# Tuning a minibinder against a YbjN domain protein

The target is a YbjN domain-containing protein from Oscillospiraceae, and the binder is a 71-residue miniprotein. All structures and effects on binding here come from computation, not measurement.

Target sequence: MIFQATQEIYDAMIAADLKCRIQESDESSAVTAGIRGDNCDFDILFISRDNDADASMRIFNIAKFPADKMPAVCVAVNECNGKYRYLRFTADDDNTVTAAYDFAVNTENIGKSAVELCMRAMNIVDECYPIIMKAIYS

Starting binder: QEYQYYNFKQLLLMFLKAFLPDSGNDKEYGNDPRFQRLLSVLSERGLDIADIEDMSDEEAREIIREYMRRQ

The binder lays a short strand along the target's Gly34 to Arg36, with backbone hydrogen bonds from its Tyr6 and side-chain packing from its Tyr3 and Tyr5. Its first helix presents Phe8, Leu11, Met14 and Phe15 to a largely nonpolar patch that includes the target's Leu18, Ile35, Met119 and Met122. Its second and fourth helices add packing and salt bridges along the target's C-terminal helix.

## M14A

Met14, in the binder's first helix, packs against the target's Ala16 and Leu18. The M14A variant is predicted to bind more tightly than the starting design, so it becomes the best design so far.

Alanine keeps the Leu18 contact, and the binder's Leu11 now reaches the target's Leu18 and Met119. Removing a long side chain may let the helix settle closer.

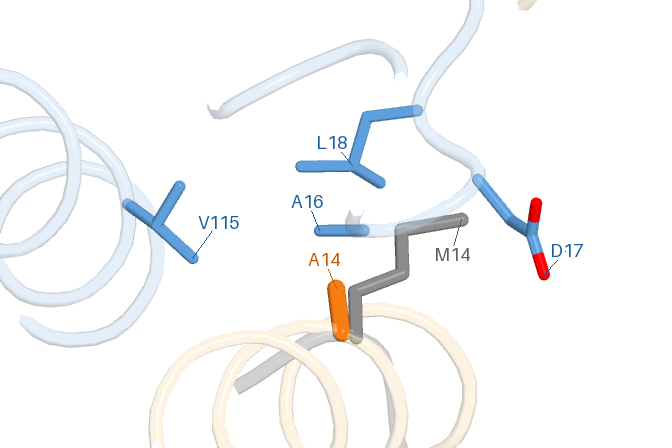
M14A near the target's Ala16, Asp17, Leu18 and Val115, with the old side chain gray, the new one orange and target residues blue. Here and below, any dashes link polar atoms that lie close in one sampled model; some don't hold up in repeat predictions, and the text doesn't count them.

## Y5R + R37H

The binder's Tyr5 lies over the target's Gly34 to Arg36 and Asp41 and hydrogen-bonds to Asp43, while binder Arg37 sits near the like-charged target Arg120. With both changes, the binder is expected to hold on just as firmly, and neither is kept.

Arg5 retains the packing, bonds to the target backbone and forms a salt bridge with Asp43, but it also approaches the target's positive Arg36. His37 makes no steady contact. Gains and costs may cancel.

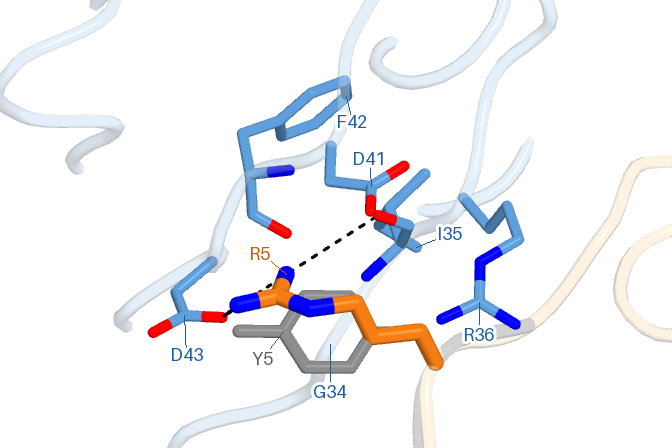
Y5R beside the target's Gly34, Ile35, Arg36, Asp41, Phe42 and Asp43.

## L12E

The binder's Leu12 only grazes the target's Met119. Against the best design so far, L12E is predicted to be far worse.

Glutamate grazes the same residue, so direct contact explains little. Leucine may support the binder's own core, where a charge would be costly. The salt bridge from binder Asp32 to target Lys112 also disappears.

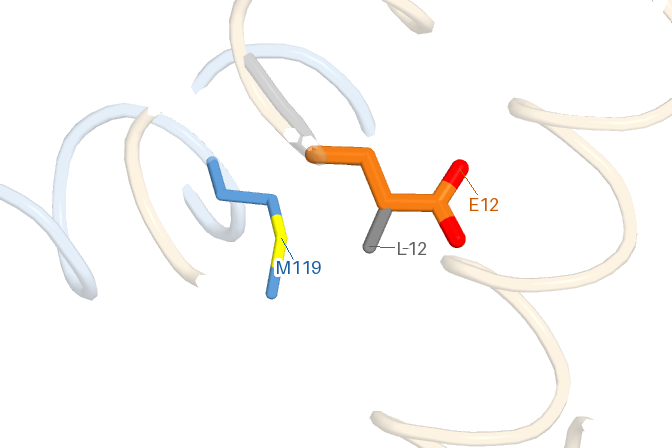
L12E near the target's Met119.

## F19Y

Phe19 of the binder packs against the target's Lys112 and Glu116. With F19Y, the modelled grip is much worse.

Tyrosine keeps only Lys112, and the binder loses its Asp32 salt bridge and the hydrogen bond from its Arg34 to target Ser113. The extra hydroxyl probably fits poorly here and disturbs its neighbors.

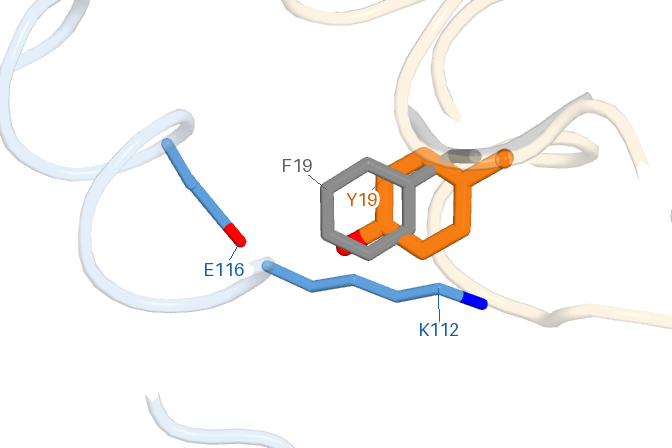
F19Y beside the target's Lys112 and Glu116.

## N7V + R34L

The binder's Asn7 brushes the target's Arg36 and Met122. Binder Arg34 hydrogen-bonds to target Ser113 and forms a salt bridge with Glu116. For this pair, the model expects binding to fall.

Val7 packs on the target's Arg36, while Leu34 touches Glu116 without either polar interaction. This design alone cannot show which change is responsible.

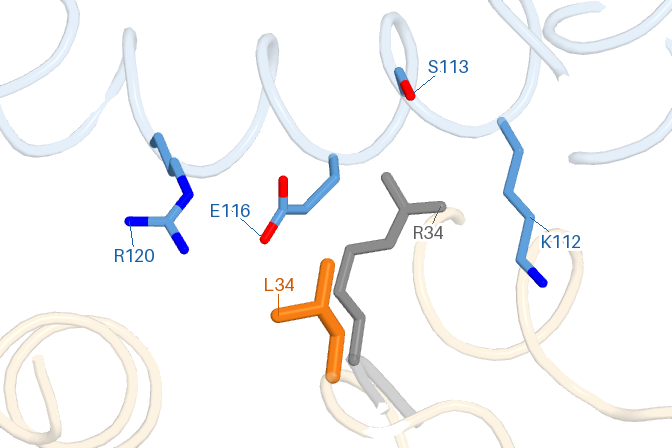
R34L among the target's Lys112, Ser113, Glu116 and Arg120.

## Q1S + Y6H

The binder's Gln1 contacts the target's Tyr10, Arg21 and Ile22. Binder Tyr6 packs on target Leu18 and bonds to the backbone at Lys19, Gly34 and Arg36. This variant is predicted to bind more tightly than the best design so far, and both changes carry forward.

Ser1 has no steady contact. His6 preserves the strand pairing, adds packing on Lys19 and makes a further hydrogen bond to Gly34, while binder Tyr3 gains bonds to the target backbone. A smaller polar ring may seat the strand better, though the credit belongs to the pair.

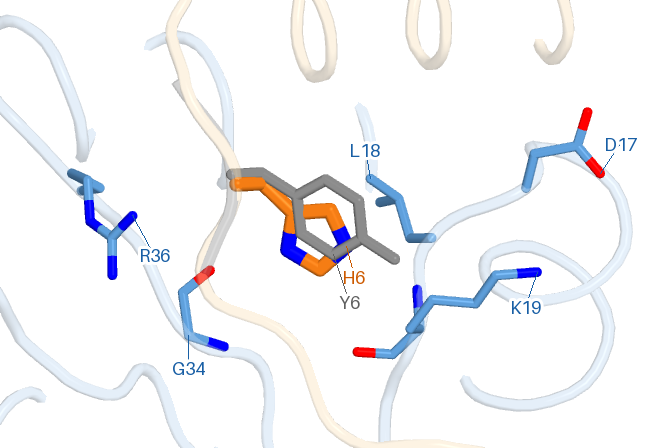
Y6H among the target's Asp17, Leu18, Lys19, Gly34 and Arg36.

## N7T

Asn7, between the binder's strand and first helix, lightly touches the target's Arg36 and Met122. With N7T, the predicted hold is just as firm, and asparagine stays.

Threonine makes the same glancing contacts, suggesting that either small polar residue serves.

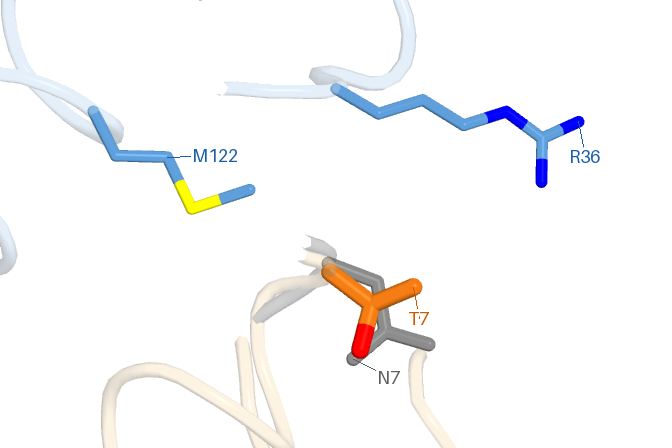
N7T near the target's Arg36 and Met122.

## Y3H + K17W

The binder's Tyr3 covers the target's Cys20, Arg21 and Thr32 to Gly34, with hydrogen bonds to the backbone and Asp43. Binder Lys17 packs on target Ala16 and pairs with Asp17. The computed result is worse than the best design so far.

His3 retains only the Asp43 bond, and Trp17 gives up the salt bridge and hardly reaches Ala16. Binder Tyr5 also loses Asp43. Both sites shed contacts, so either could account for the drop.

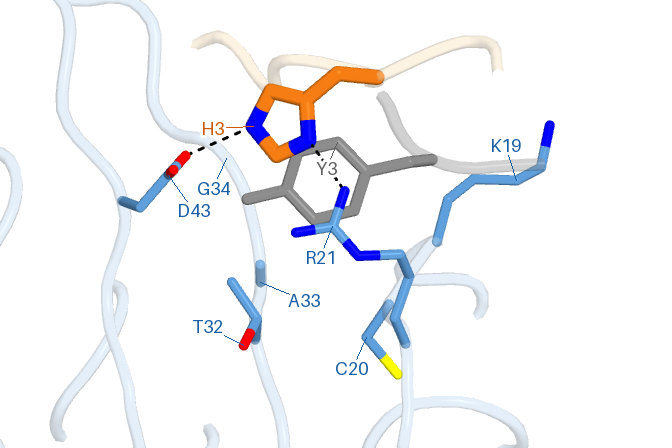
Y3H with the target's Lys19, Cys20, Arg21, Thr32, Ala33, Gly34 and Asp43.

## R34L

Here the binder's Arg34, bonded to the target's Ser113 and Glu116, changes by itself. With R34L, the modelled grip is about the same, and the change is not kept.

Leucine simply packs on Glu116, so the polar bonds seem to add little. That casts suspicion on N7V in the earlier pair, although the rest of the binder has since changed.

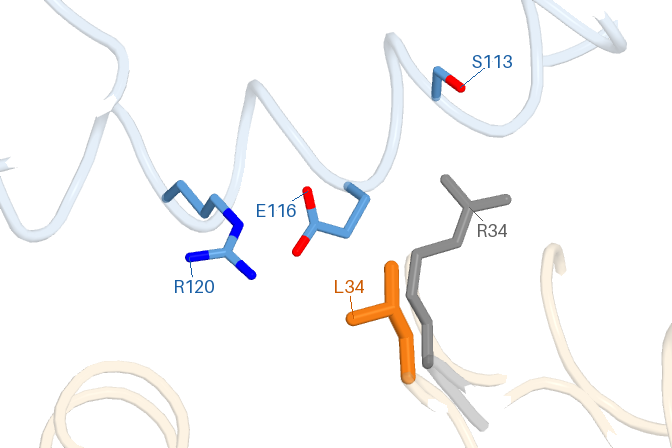
R34L near the target's Ser113, Glu116 and Arg120.

## A14V

The binder's Ala14 now touches the target's Ala16 and Leu18. For A14V, the model expects binding to hold, and alanine stays.

Valine packs on Leu18 alone. There appears to be room for a short branched side chain, but no reward for it.

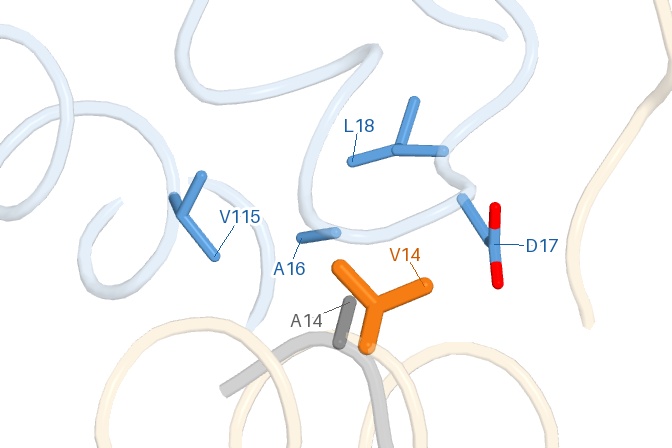
A14V beside the target's Ala16, Asp17, Leu18 and Val115.

## E2D

Glu2, near the binder's N-terminus, just brushes the target's Lys19. The E2D variant is predicted to bind about as tightly as the best design so far, which stands.

Aspartate keeps the charge and the faint contact, so side-chain length probably matters little here.

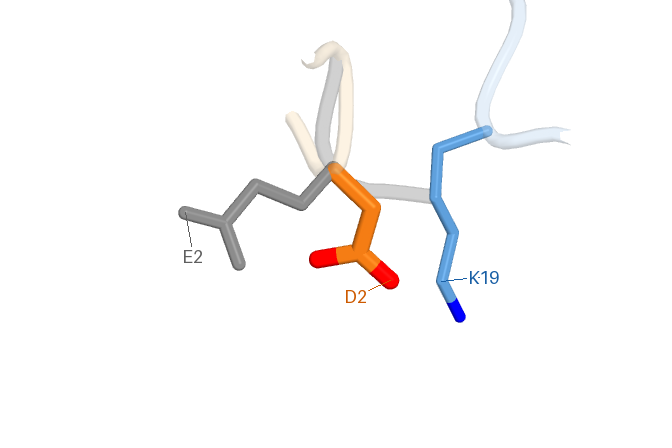
E2D near the target's Lys19.

## L12M + F15W

The binder's Leu12 skims the target's Met119, and its Phe15 packs on Glu116 and Met119. With these changes, the predicted hold is far less firm.

The new residues touch the same partners, but binder Arg34 loses its Ser113 bond and its packing on Glu116. Tryptophan may crowd the site, or methionine may unsettle the binder's core. The two effects are not separated.

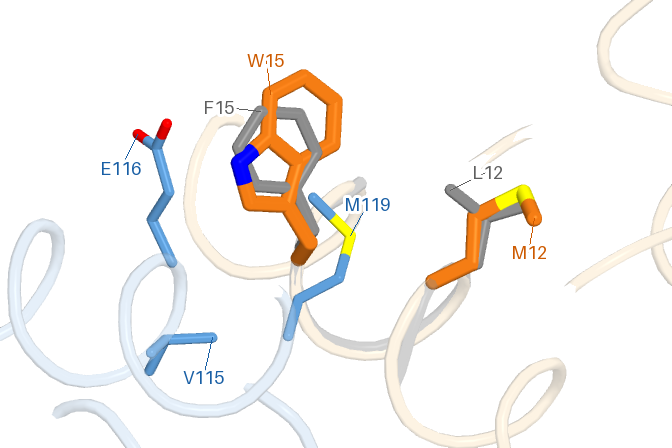
F15W and L12M near the target's Val115, Glu116 and Met119.

## Y3R + R37G

The binder's Tyr3 packs and hydrogen-bonds around the target's Thr32 to Gly34, and its Arg37 lies near target Arg120. Compared with the best design so far, this pair is computed to be far worse.

Neither new residue makes steady contact, and binder Tyr5 and Tyr67 lose their hydrogen bonds to target Asp43 and Glu116. Losing the tyrosine ring is a plausible cause, as with Y3H, but glycine could also destabilize the binder's second helix.

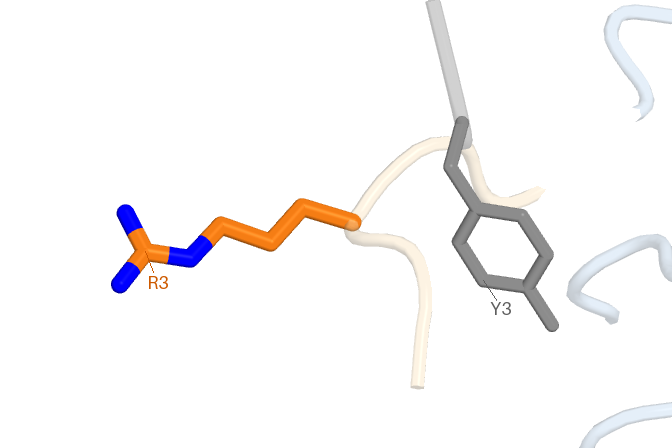
Y3R with the old binder laid onto the new pose, where no target residue is close enough to be drawn.

## L11M

The binder's Leu11 nestles among the target's Leu18, Ile35, Cys118, Met119 and Met122. With L11M, the binder is predicted to grip better, making this the best design so far.

Methionine keeps all those partners except Ile35, and binder Phe8 gains contact with target Asp38. The contacts alone don't explain the gain, but a flexible, unbranched chain may fit this nonpolar pocket more comfortably.

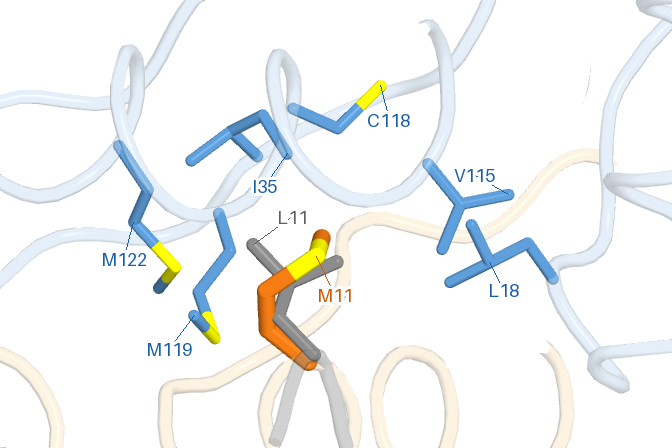
L11M among the target's Leu18, Ile35, Val115, Cys118, Met119 and Met122.

## M11S

The binder's new Met11 packs on the target's Leu18, Cys118, Met119 and Met122. For M11S, the model expects binding to fall, so methionine stays.

Serine reaches only Met119. Being short and polar, it probably leaves the pocket underfilled.

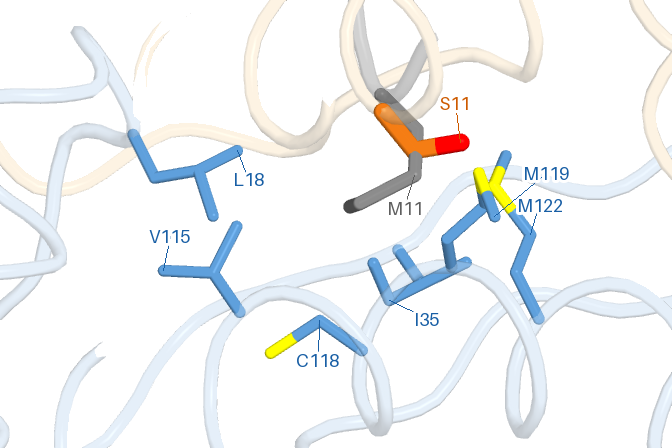
M11S among the target's Leu18, Ile35, Val115, Cys118, Met119 and Met122.

## E2P

The binder's Glu2 has only a glancing contact with the target's Lys19. The E2P variant is predicted to bind about as tightly as the best design so far and is not adopted.

Proline also grazes Lys19. Neither the charge nor backbone flexibility seems important at this position.

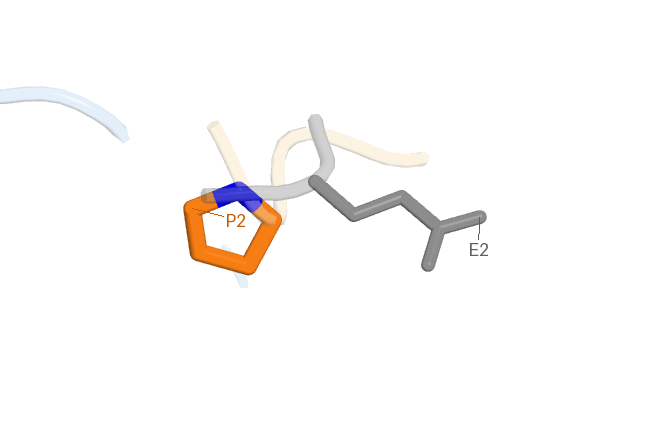
E2P, with no target residue close enough to be drawn.

## R34L

The binder's Arg34 still bonds to the target's Ser113 and Glu116, now with Met11 in place. With R34L, the expected hold is just as firm, and arginine stays.

Leucine again keeps only the packing on Glu116. Polar bonds near solvent often yield little net benefit, since water is a competing partner.

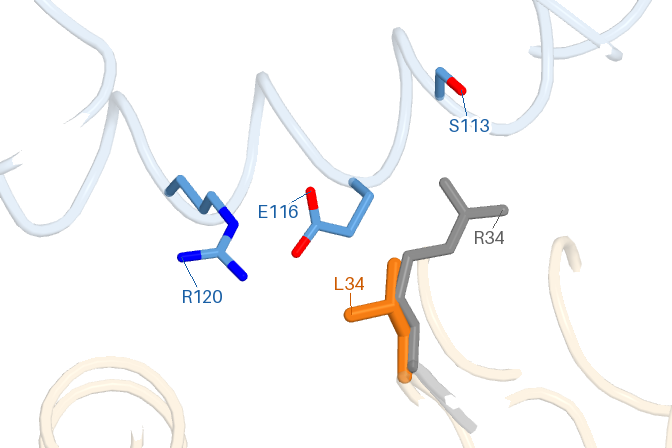
R34L beside the target's Ser113, Glu116 and Arg120.

## R34A

This change trims the binder's Arg34, the partner of target Ser113 and Glu116, to a methyl group. The predicted result is equivalent to the best design so far, which is retained.

Alanine scarcely touches Glu116, so even the packing at this position appears dispensable.

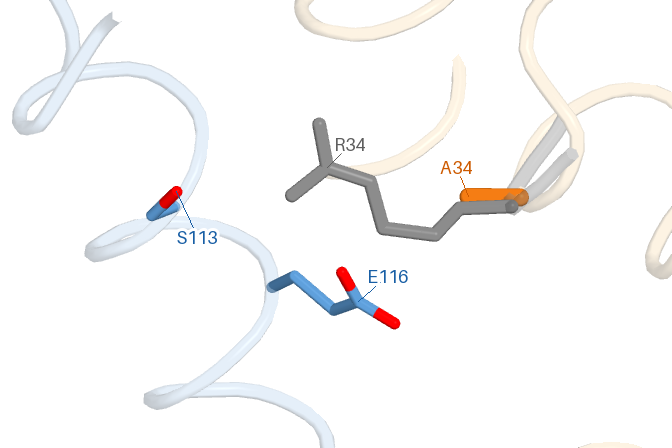
R34A near the target's Ser113 and Glu116.

## The best design and what the target wants

The overall best design carries Q1S + Y6H + L11M + M14A. It is predicted to bind far better than the start, with a confidently modelled interface.

Final binder: SEYQYHNFKQMLLAFLKAFLPDSGNDKEYGNDPRFQRLLSVLSERGLDIADIEDMSDEEAREIIREYMRRQ

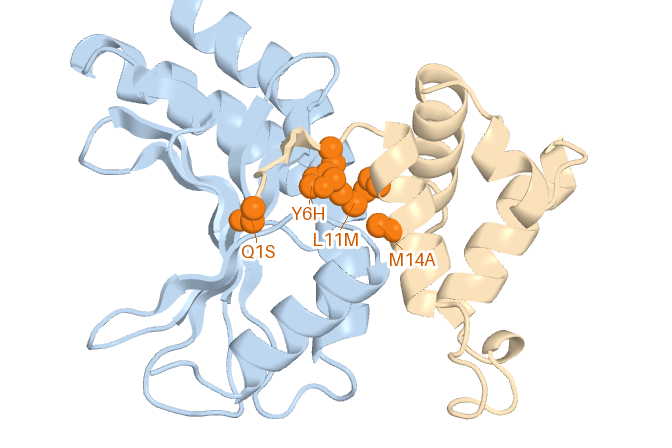
The whole final complex, with the target pale blue, the binder pale orange and side chains that differ from the start as orange spheres.

The predictions favor a binder strand paired with the target's Gly34 to Arg36. On the binder, keep Tyr3, since both designs replacing it fare worse, though each has a second change. Position 5 has tyrosine or, alongside R37H, arginine bonding to target Asp43. His6 is favored together with Ser1.

In the binder's first helix, the predictions favor a long, flexible nonpolar residue at 11 for the pocket by target Leu18, Cys118, Met119 and Met122, and a small one at 14. Keep Leu12, Phe15 and Phe19. Avoid serine at 11, glutamate at 12, tyrosine at 19 and the L12M + F15W pair.

Binder positions 2 and 34 look tolerant, despite the salt bridge Arg34 makes. Phe8 and the fourth helix also contact the target but were never varied. Among the sites tested, the predictions mainly reward a well-seated strand and closely fitted nonpolar side chains.